Scientist: The target is the helix-hairpin-helix repeat region of competence protein ComEA from Anaerotruncus: MDFKLGYGTLGLIALLLTATLIWYQVENAPLEVPAVIEFTPPPVLDPYPELAGVKININTATAEELDRLPGIGPAKAQAIREYIASHGPFVSVEQLLEVDGIGKETLGEIRRYITLE

The starting antibody Fv, numbered sequentially along each chain, is: VH: DVQLQESGPSLVKPSQTLSLTCSVTGDSIISRISSWIRKFPGNRLEYMGYVLLTGFSVYNPSLKSRISITRDTSKNQYYLDLNSVTTEDTATYYCANGGVLYWGQGTLVTVSA VL: DIVLTQSPATLSVTPGNSVSLSCRASQSVNDFLHWYQQKSHESPRLLIKAANILVSGIPSRFSGSGSGTDFTLSINSVETEDFGMYFCQQLGNESRTFGGGTKLEIK

Structure prediction before any mutation:
């Protein structure tokens, strides 16, 4: 089957191939600053985004800062401060179980948002 | 109110283990830090260590190699074991609970041959 | 280790006058400092916790101040029952060191 490849048709195919190659190179050209494709992985929703990336030092935090923690209201925040005032700084995160109103569930909720340093 | 009472021997020989009991009435030791403190002749106080509600113990580093503090919540008691005593361990021993809010009356332990 | 130096070693005062007792730490203990009273033939009694918090049941004539390395226990209008030994204690590390004490005695 001769599909009539005249010079006009060959020119068009060449232009299309050339345009495709140019397009491919432009699309794949390295950027000076890579465009970060911002993945948001499907969320594990963080119900406390104001705490993201910054851990609260439990030993130095004010009662107001502690009140921001999940499951820690004003009464528990004060209980933490009173424990520290009576017993000194925490030496392990598990020691928070000594504070009235803080059980294993509450400790699990706050663990990712706190530090002792 | 909370009452603490130390009990144990008043005389211990060098190289032996000093063992004391603190009996707590009027409150449970499960809810409070349980400590041992001693007072040497000459009015020098030394904090020996404590046991947490979870059973975990924290010790003065100067004693860590020979001290053990444990608890028995069913008896509302906690214990001090101090190994390899010398005459320098002669002191009045206090138990304290609620951090250092409640103190026993103290028991004099003399270490001598 | 953290050394607590109490001064003076002995303080003589006439009842009704006010006094201040000093505790100096060899390194910062933040606010983690307690004050105790021990009278003759008695167990220690906690007066002040965390540098400046008056313990419930302790008379308001007692107060604490300071932070870091320099701490003061103040007794406003000393009463006859206040004579005895006073100790500071740091809780900043596991040693929980006591000071050497100040004897408060009648002048």
């Amino acid at each position: 089957m001769d599909f009539k490849l005249g010079y006009g048709t060959l020119g068009l195919i060449a232009l299309l191939l050339t345009a495709t190659l140019i397009w491919y190179q432009v699309e794949n050209a390295p950027l000076e600053v890579p465009a970060v494709i911002e993945f948001t992985p499907p969320p594990v929703l963080d119900p406390y985004p104001e705490l993201a990336g910054v851990k609260i030092n439990i030993n130095t935090a004010t009662a107001e800062e502690l009140d921001r923690l999940p499951g820690i209201g004003p009464a528990k925040a004060q209980a933490i401060r009173e424990y520290i005032a009576s017993h000194g700084p925490f030496v392990s995160v598990e020691q928070l179980l000594e504070v009235d109103g803080i059980g294993k569930e509450t400790l699990g909720e706050i663990r990712r948002y706190i530090t002792l340093e | 109110d909370v009452q603490l009472q130390e009990s144990g021997p008043s005389l211990v020989k060098p190289s032996q283990t000093l063992s004391l009991t603190c009996s707590v009435t009027g409150d449970s030791i499960i809810s409070r830090i349980s400590s041992w403190i001693r007072k040497f002749p000459g009015n020098r106080l030394e904090y020996m260590g404590y046991v947490l509600l979870t059973g975990f113990s924290v010790y003065n580093p100067s004693l860590k190699s020979r001290i053990s503090i444990t608890r028995d919540t069913s008896k509302n008691q906690y214990y001090l074991d101090l190994n390899s005593v010398t005459t320098e361990d002669t002191a009045t021993y206090y138990c304290a609970n609620g951090g250092v809010l409640y103190w026993g009356q103290g028991t004099l332990v003399t270490v001598s041959a | 280790d953290i050394v607590l130096t109490q001064s003076p070693a002995t303080l003589s005062v006439t009842p009704g006058n006010s006094v201040s007792l000093s505790c100096r730490a060899s390194q910062s203990v933040n606010d983690f400092l307690h004050w105790y009273q021990q009278k003759s033939h008695e167990s220690p009694r906690l007066l002040i916790k965390a540098a400046n918090i008056l313990v419930s049941g302790i008379p308001s004539r007692f107060s604490g101040s300071g932070s870091g390395t320099d701490f003061t226990l103040s007794i406003n209008s000393v009463e006859t029952e206040d004579f005895g030994m006073y100790f500071c204690q740091q809780l900043g590390n596991e040693s929980r060191t006591f000071g050497g004490g100040t004897k408060l005695e009648i002048k």

All structures and mutation effects here are inferred from computed predictions, not measured.

What does L to D at position 91 of the light chain, in CDR-L3, do?

Colleague: Predicted binding is greatly reduced. Light L91 rests against target H87 and G88, and with D there the antibody cannot be placed reliably. Burying a charge in place of a hydrophobic side chain is probably costly.

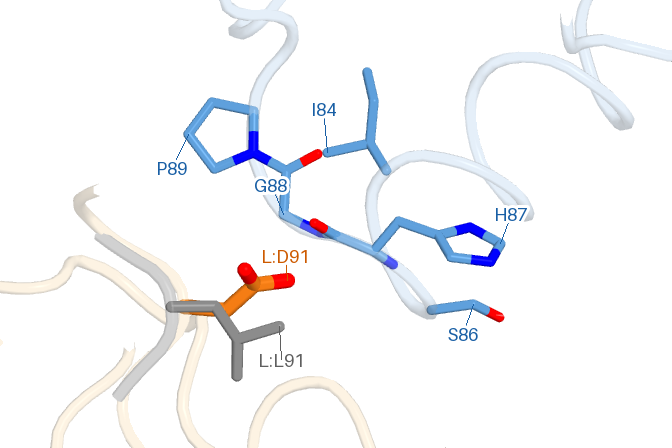
Light L to D at position 91, overlaid on the earlier pose, with the old side chain gray, the new one orange, and target residues including H87 and G88 blue. Dashes in these pictures mark polar contacts in a single prediction; some don't hold up in repeat predictions, and the text doesn't count them.

Scientist: What about heavy L to D at position 53, T to I at 54 and G to N at 99?

Colleague: That design is predicted to bind more weakly. Originally, heavy L53 in CDR-H2 and G99 in CDR-H3 make backbone hydrogen bonds to target E98 and H87 respectively, while heavy T54 only grazes the surface. The new pose is uncertain, though heavy D53 might repel target E98.

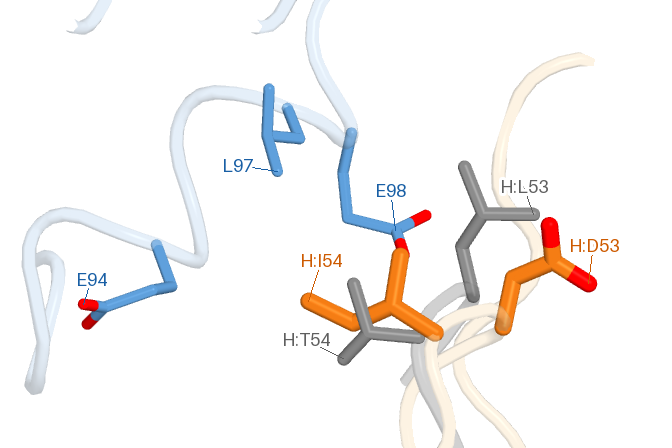
Heavy L to D at position 53 and T to I at 54, near target L97 and E98.

Scientist: And heavy L to H at position 53 and G to T at 98, with light H to T at 34?

Colleague: Predicted binding falls sharply, and no dependable pose emerges. Light H34 in CDR-L1 hydrogen bonds to the backbone of target S86, which a shorter T may not reach. The heavy mutations could also disturb the fit at target E98 and H87.

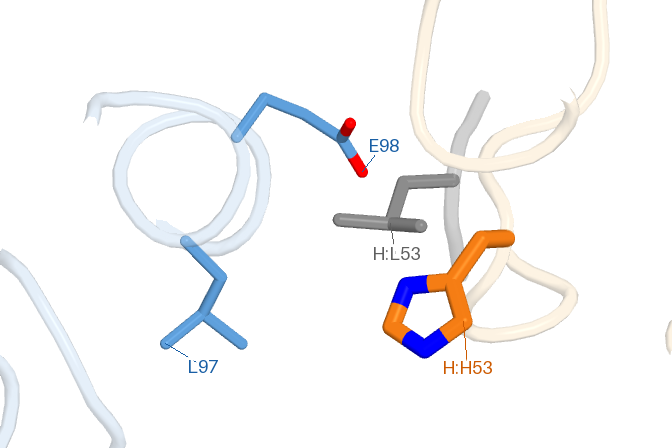
Heavy L to H at position 53, beside target L97 and E98.

Scientist: How about heavy L to P at position 53 and T to A at 54, plus light F to L at 32?

Colleague: This is predicted to bind much more weakly. Light F32 covers target I84, G88 and P89, and L offers less surface. P lacks a backbone NH and may distort the loop meeting target E98. Without a trustworthy pose, both explanations are tentative.

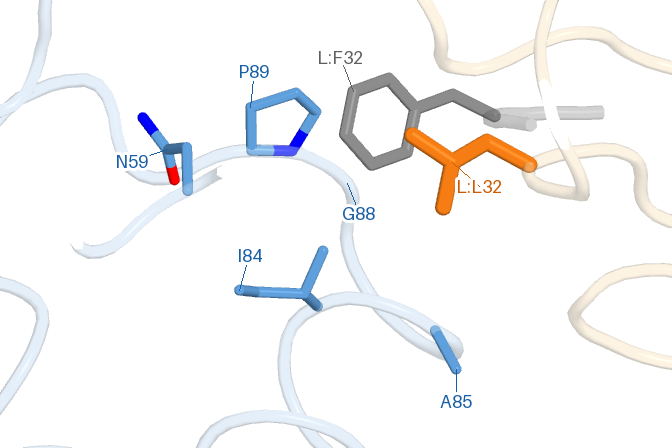
Light F to L at position 32, near target I84, G88 and P89.

Scientist: What follows from heavy R to K at position 32 and G to A at 99, with light G to Q at 92?

Colleague: Predicted binding is improved, making this the current lead. Heavy R32 in CDR-H1 has no stable contact, whereas K32 lies against target E98, hydrogen bonds to its backbone and forms a salt bridge with target D100. Heavy A99 trades the bond to target H87 for contact with S86, heavy L53 stops packing against target E98, and light Q92 merely brushes target P89, as G does. Heavy K32 plausibly helps, but is not tested alone.

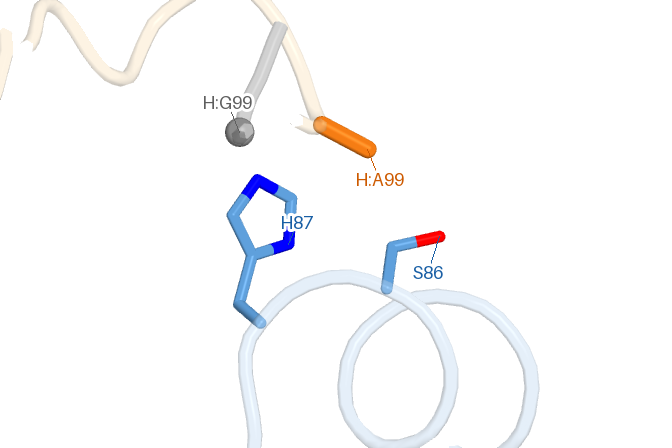
Heavy G to A at position 99, beside target S86 and H87.

Scientist: From there, what about heavy I to K at position 33 and Y to S at 50, with light A to V at 50?

Colleague: Predicted binding is much reduced. In the current lead, heavy I33 meets target H87, light A50 meets target A85, and heavy Y50 skims target V91 and Q95. Added charge, crowding or a lost ring could each matter, but the new arrangement is unresolved.

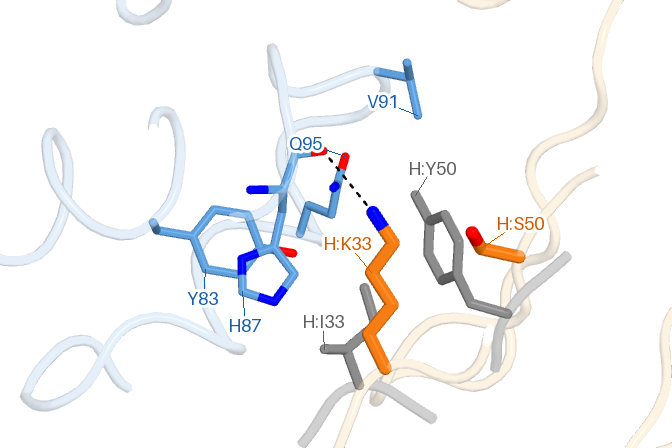
Heavy I to K at position 33 and Y to S at 50, near target Y83, H87, V91 and Q95.

Scientist: And heavy Y to F at position 50, with light F to W at 32 and K to R at 49?

Colleague: The design is predicted to bind far more weakly. Light W32 loses target G88, light R49 in the framework loses the hydrogen bond to target S86, and light H34 no longer packs there. Gains at target Q95 by heavy F50, and at target V91 and G88 by other residues, apparently do not compensate.

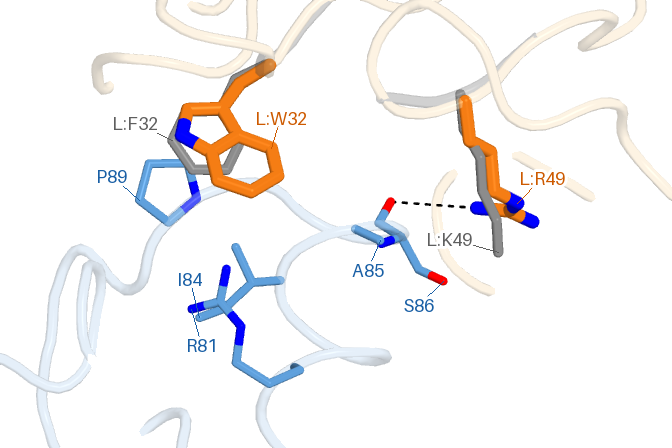
Light F to W at position 32 and K to R at 49, near target I84, S86 and P89, with the old binder overlaid on the new pose.

Scientist: Suppose light K to R at position 49 comes with light R to K at 96 and heavy Y to T at 50?

Colleague: Predicted binding drops steeply, leaving no reliable pose. Light K49 hydrogen bonds to target S86, and light R96 to the backbone of target H87. Both swaps preserve charge, so geometry may matter, although losing the heavy Y50 ring could also contribute.

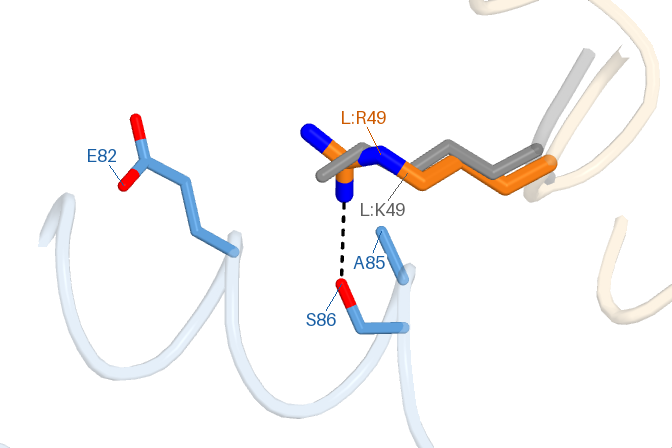
Light K to R at position 49, near target E82, A85 and S86.

Scientist: What about heavy A to G at position 99 and V to E at 100, with light N to S at 52?

Colleague: This is predicted to bind more tightly and becomes the current lead. Heavy G99 only grazes target S86 and H87, while heavy 100 and light 52 make no stable contact before or after. Light L91 takes over contact with target G88 from light F32. These shifts do not clearly explain the gain.

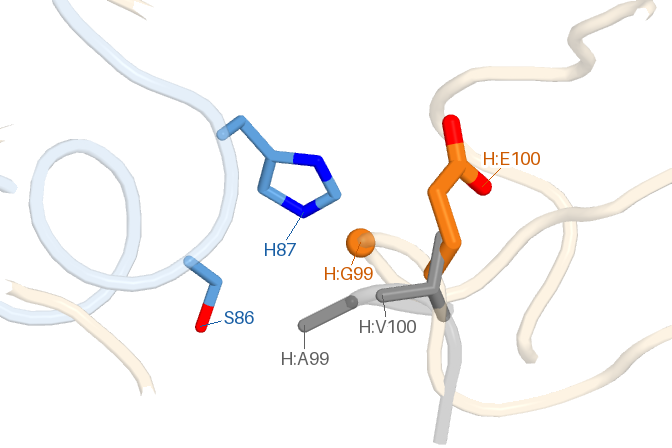
Heavy A to G at position 99 and V to E at 100, with target S86 and H87.

Scientist: And heavy F to D at position 56 and G to Q at 99, plus light R to T at 96?

Colleague: Much weaker binding is predicted, with uncertain placement. The mutations remove the heavy F56 ring from beside target S92 and the light R96 side chain that bonds to target H87. Heavy Q99 may also crowd target S86 and H87.

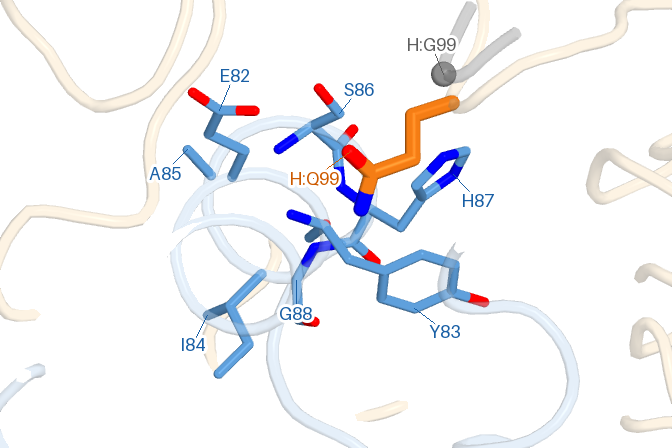
Heavy G to Q at position 99, overlaid on the earlier pose, near target Y83, S86 and H87.

Scientist: What does heavy I to L at position 33 do alone?

Colleague: It improves predicted binding and is carried forward. This CDR-H1 residue keeps target H87, gives up target Y83 and gains a backbone hydrogen bond to target E98. Heavy G99 regains its bond to target H87, and light F32 its contact with target G88. Moving the side chain's branch away from the backbone may let the loop settle better.

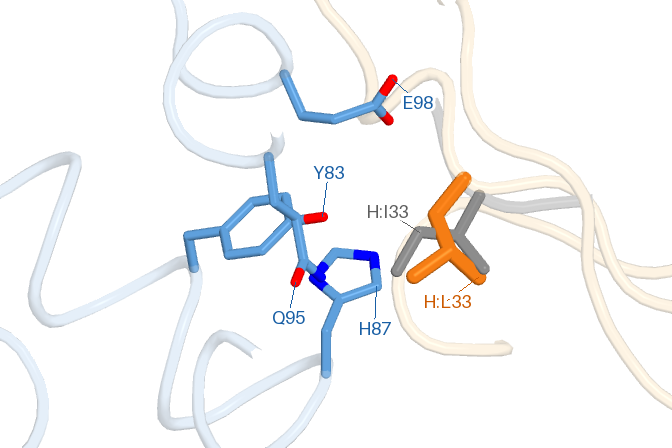
Heavy I to L at position 33, among target Y83, H87, Q95 and E98.

Scientist: And light L to I at position 91?

Colleague: Predicted binding is reduced. Both residues sit against target H87 and G88, so the contacts give no explanation. Since D also fares worse, the site may prefer the particular shape of L.

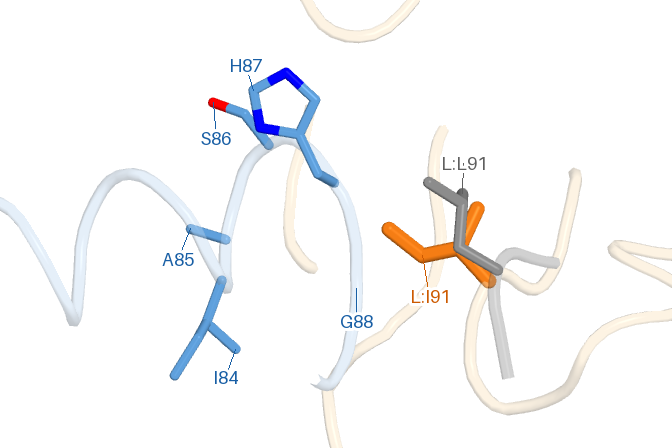
Light L to I at position 91, near target H87 and G88.

Scientist: How does heavy L to K at position 52, in CDR-H2, fare?

Colleague: It is predicted to bind much more weakly. K still touches target Q95 and E98 but gains no salt bridge, and heavy L33 loses its backbone bond to target E98. A nearby acid does not guarantee that a positive charge helps.

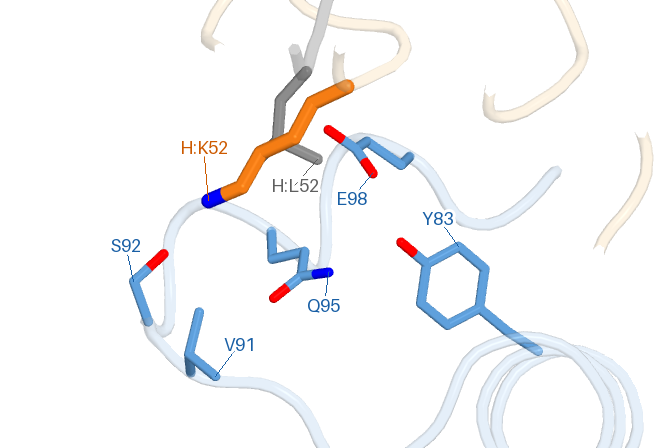
Heavy L to K at position 52, near target Q95 and E98.

Scientist: What about heavy G to L at position 99, with light F to G at 32 and L to I at 91?

Colleague: Predicted binding is greatly reduced, with no convincing pose. Light G32 removes the ring covering target I84, G88 and P89, and heavy L99 adds bulk where G bonds to target H87. Light I91 is already unfavorable alone.

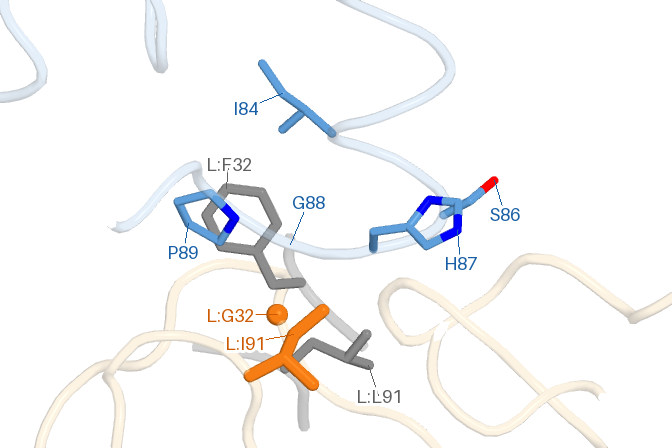
Light L to I at position 91 and F to G at 32, near target I84, H87, G88 and P89.

Scientist: And heavy I to F at position 29, L to Y at 52 and G to V at 98?

Colleague: Weaker binding is predicted. Heavy 29 still lacks stable contact, heavy 98 still brushes target H87, and heavy Y52 retains target Q95 and E98. Heavy L33 again loses its bond to target E98, suggesting that heavy L52 helps support it.

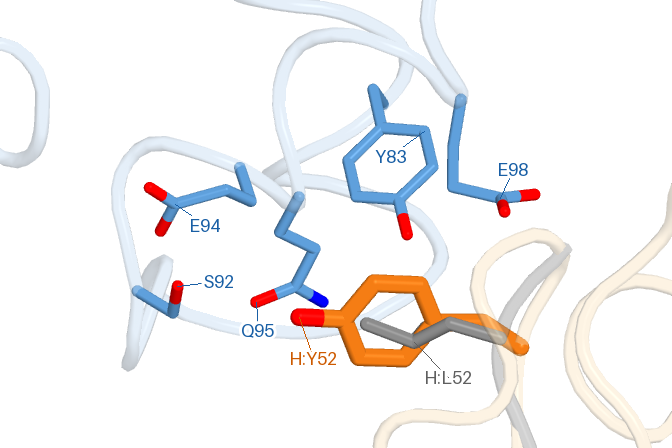
Heavy L to Y at position 52, near target Q95 and E98.

Scientist: What happens with light K to Y at position 49?

Colleague: Predicted binding is essentially unchanged, so the current lead stays. Y hydrogen bonds to target E82 instead of S86 and lies across target E82, A85 and S86, apparently an even trade.

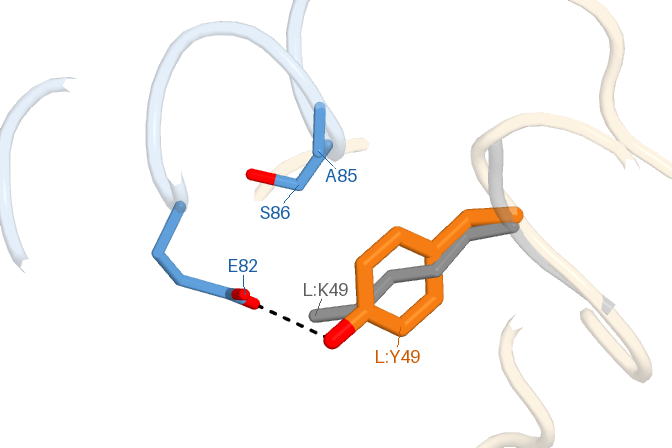
Light K to Y at position 49, near target E82, A85 and S86, with the old binder overlaid on the new pose.

Scientist: Which design is best overall?

Colleague: The one with heavy R to K at position 32, I to L at 33 and V to E at 100, and light N to S at 52 and G to Q at 92: VH: DVQLQESGPSLVKPSQTLSLTCSVTGDSIISKLSSWIRKFPGNRLEYMGYVLLTGFSVYNPSLKSRISITRDTSKNQYYLDLNSVTTEDTATYYCANGGELYWGQGTLVTVSA VL: DIVLTQSPATLSVTPGNSVSLSCRASQSVNDFLHWYQQKSHESPRLLIKAASILVSGIPSRFSGSGSGTDFTLSINSVETEDFGMYFCQQLQNESRTFGGGTKLEIK

It is predicted to bind much more tightly than the start, with moderate confidence in the modelled interface.

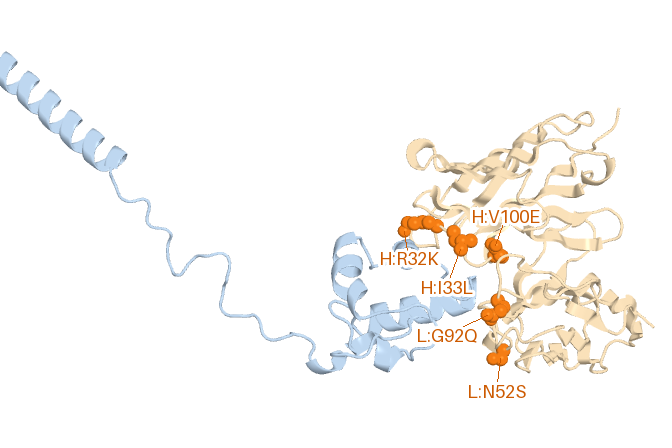
The final complex, with the target pale blue, the binder pale orange and side chains that differ from the start as orange spheres.

Scientist: So what does this target want from a binder?

Colleague: The predictions favor gripping two patches. Around target I84 to P89, they favor aromatic F32, hydrophobic L91 and small A50 on the light chain, with hydrogen bonds from light H34 and R96 and either K or Y at light 49. Heavy 99 is best kept small.

Around target Q95, E98 and D100, they favor heavy K32 for the salt bridge, L at heavy 33 and 52, and the backbone bond from heavy L53.

They disfavor D or I at light 91 and K at heavy 52. Those results, the gain from heavy L33 and the tolerance of light Y49 rest on single mutations. The other preferences come from combined changes and are less certain.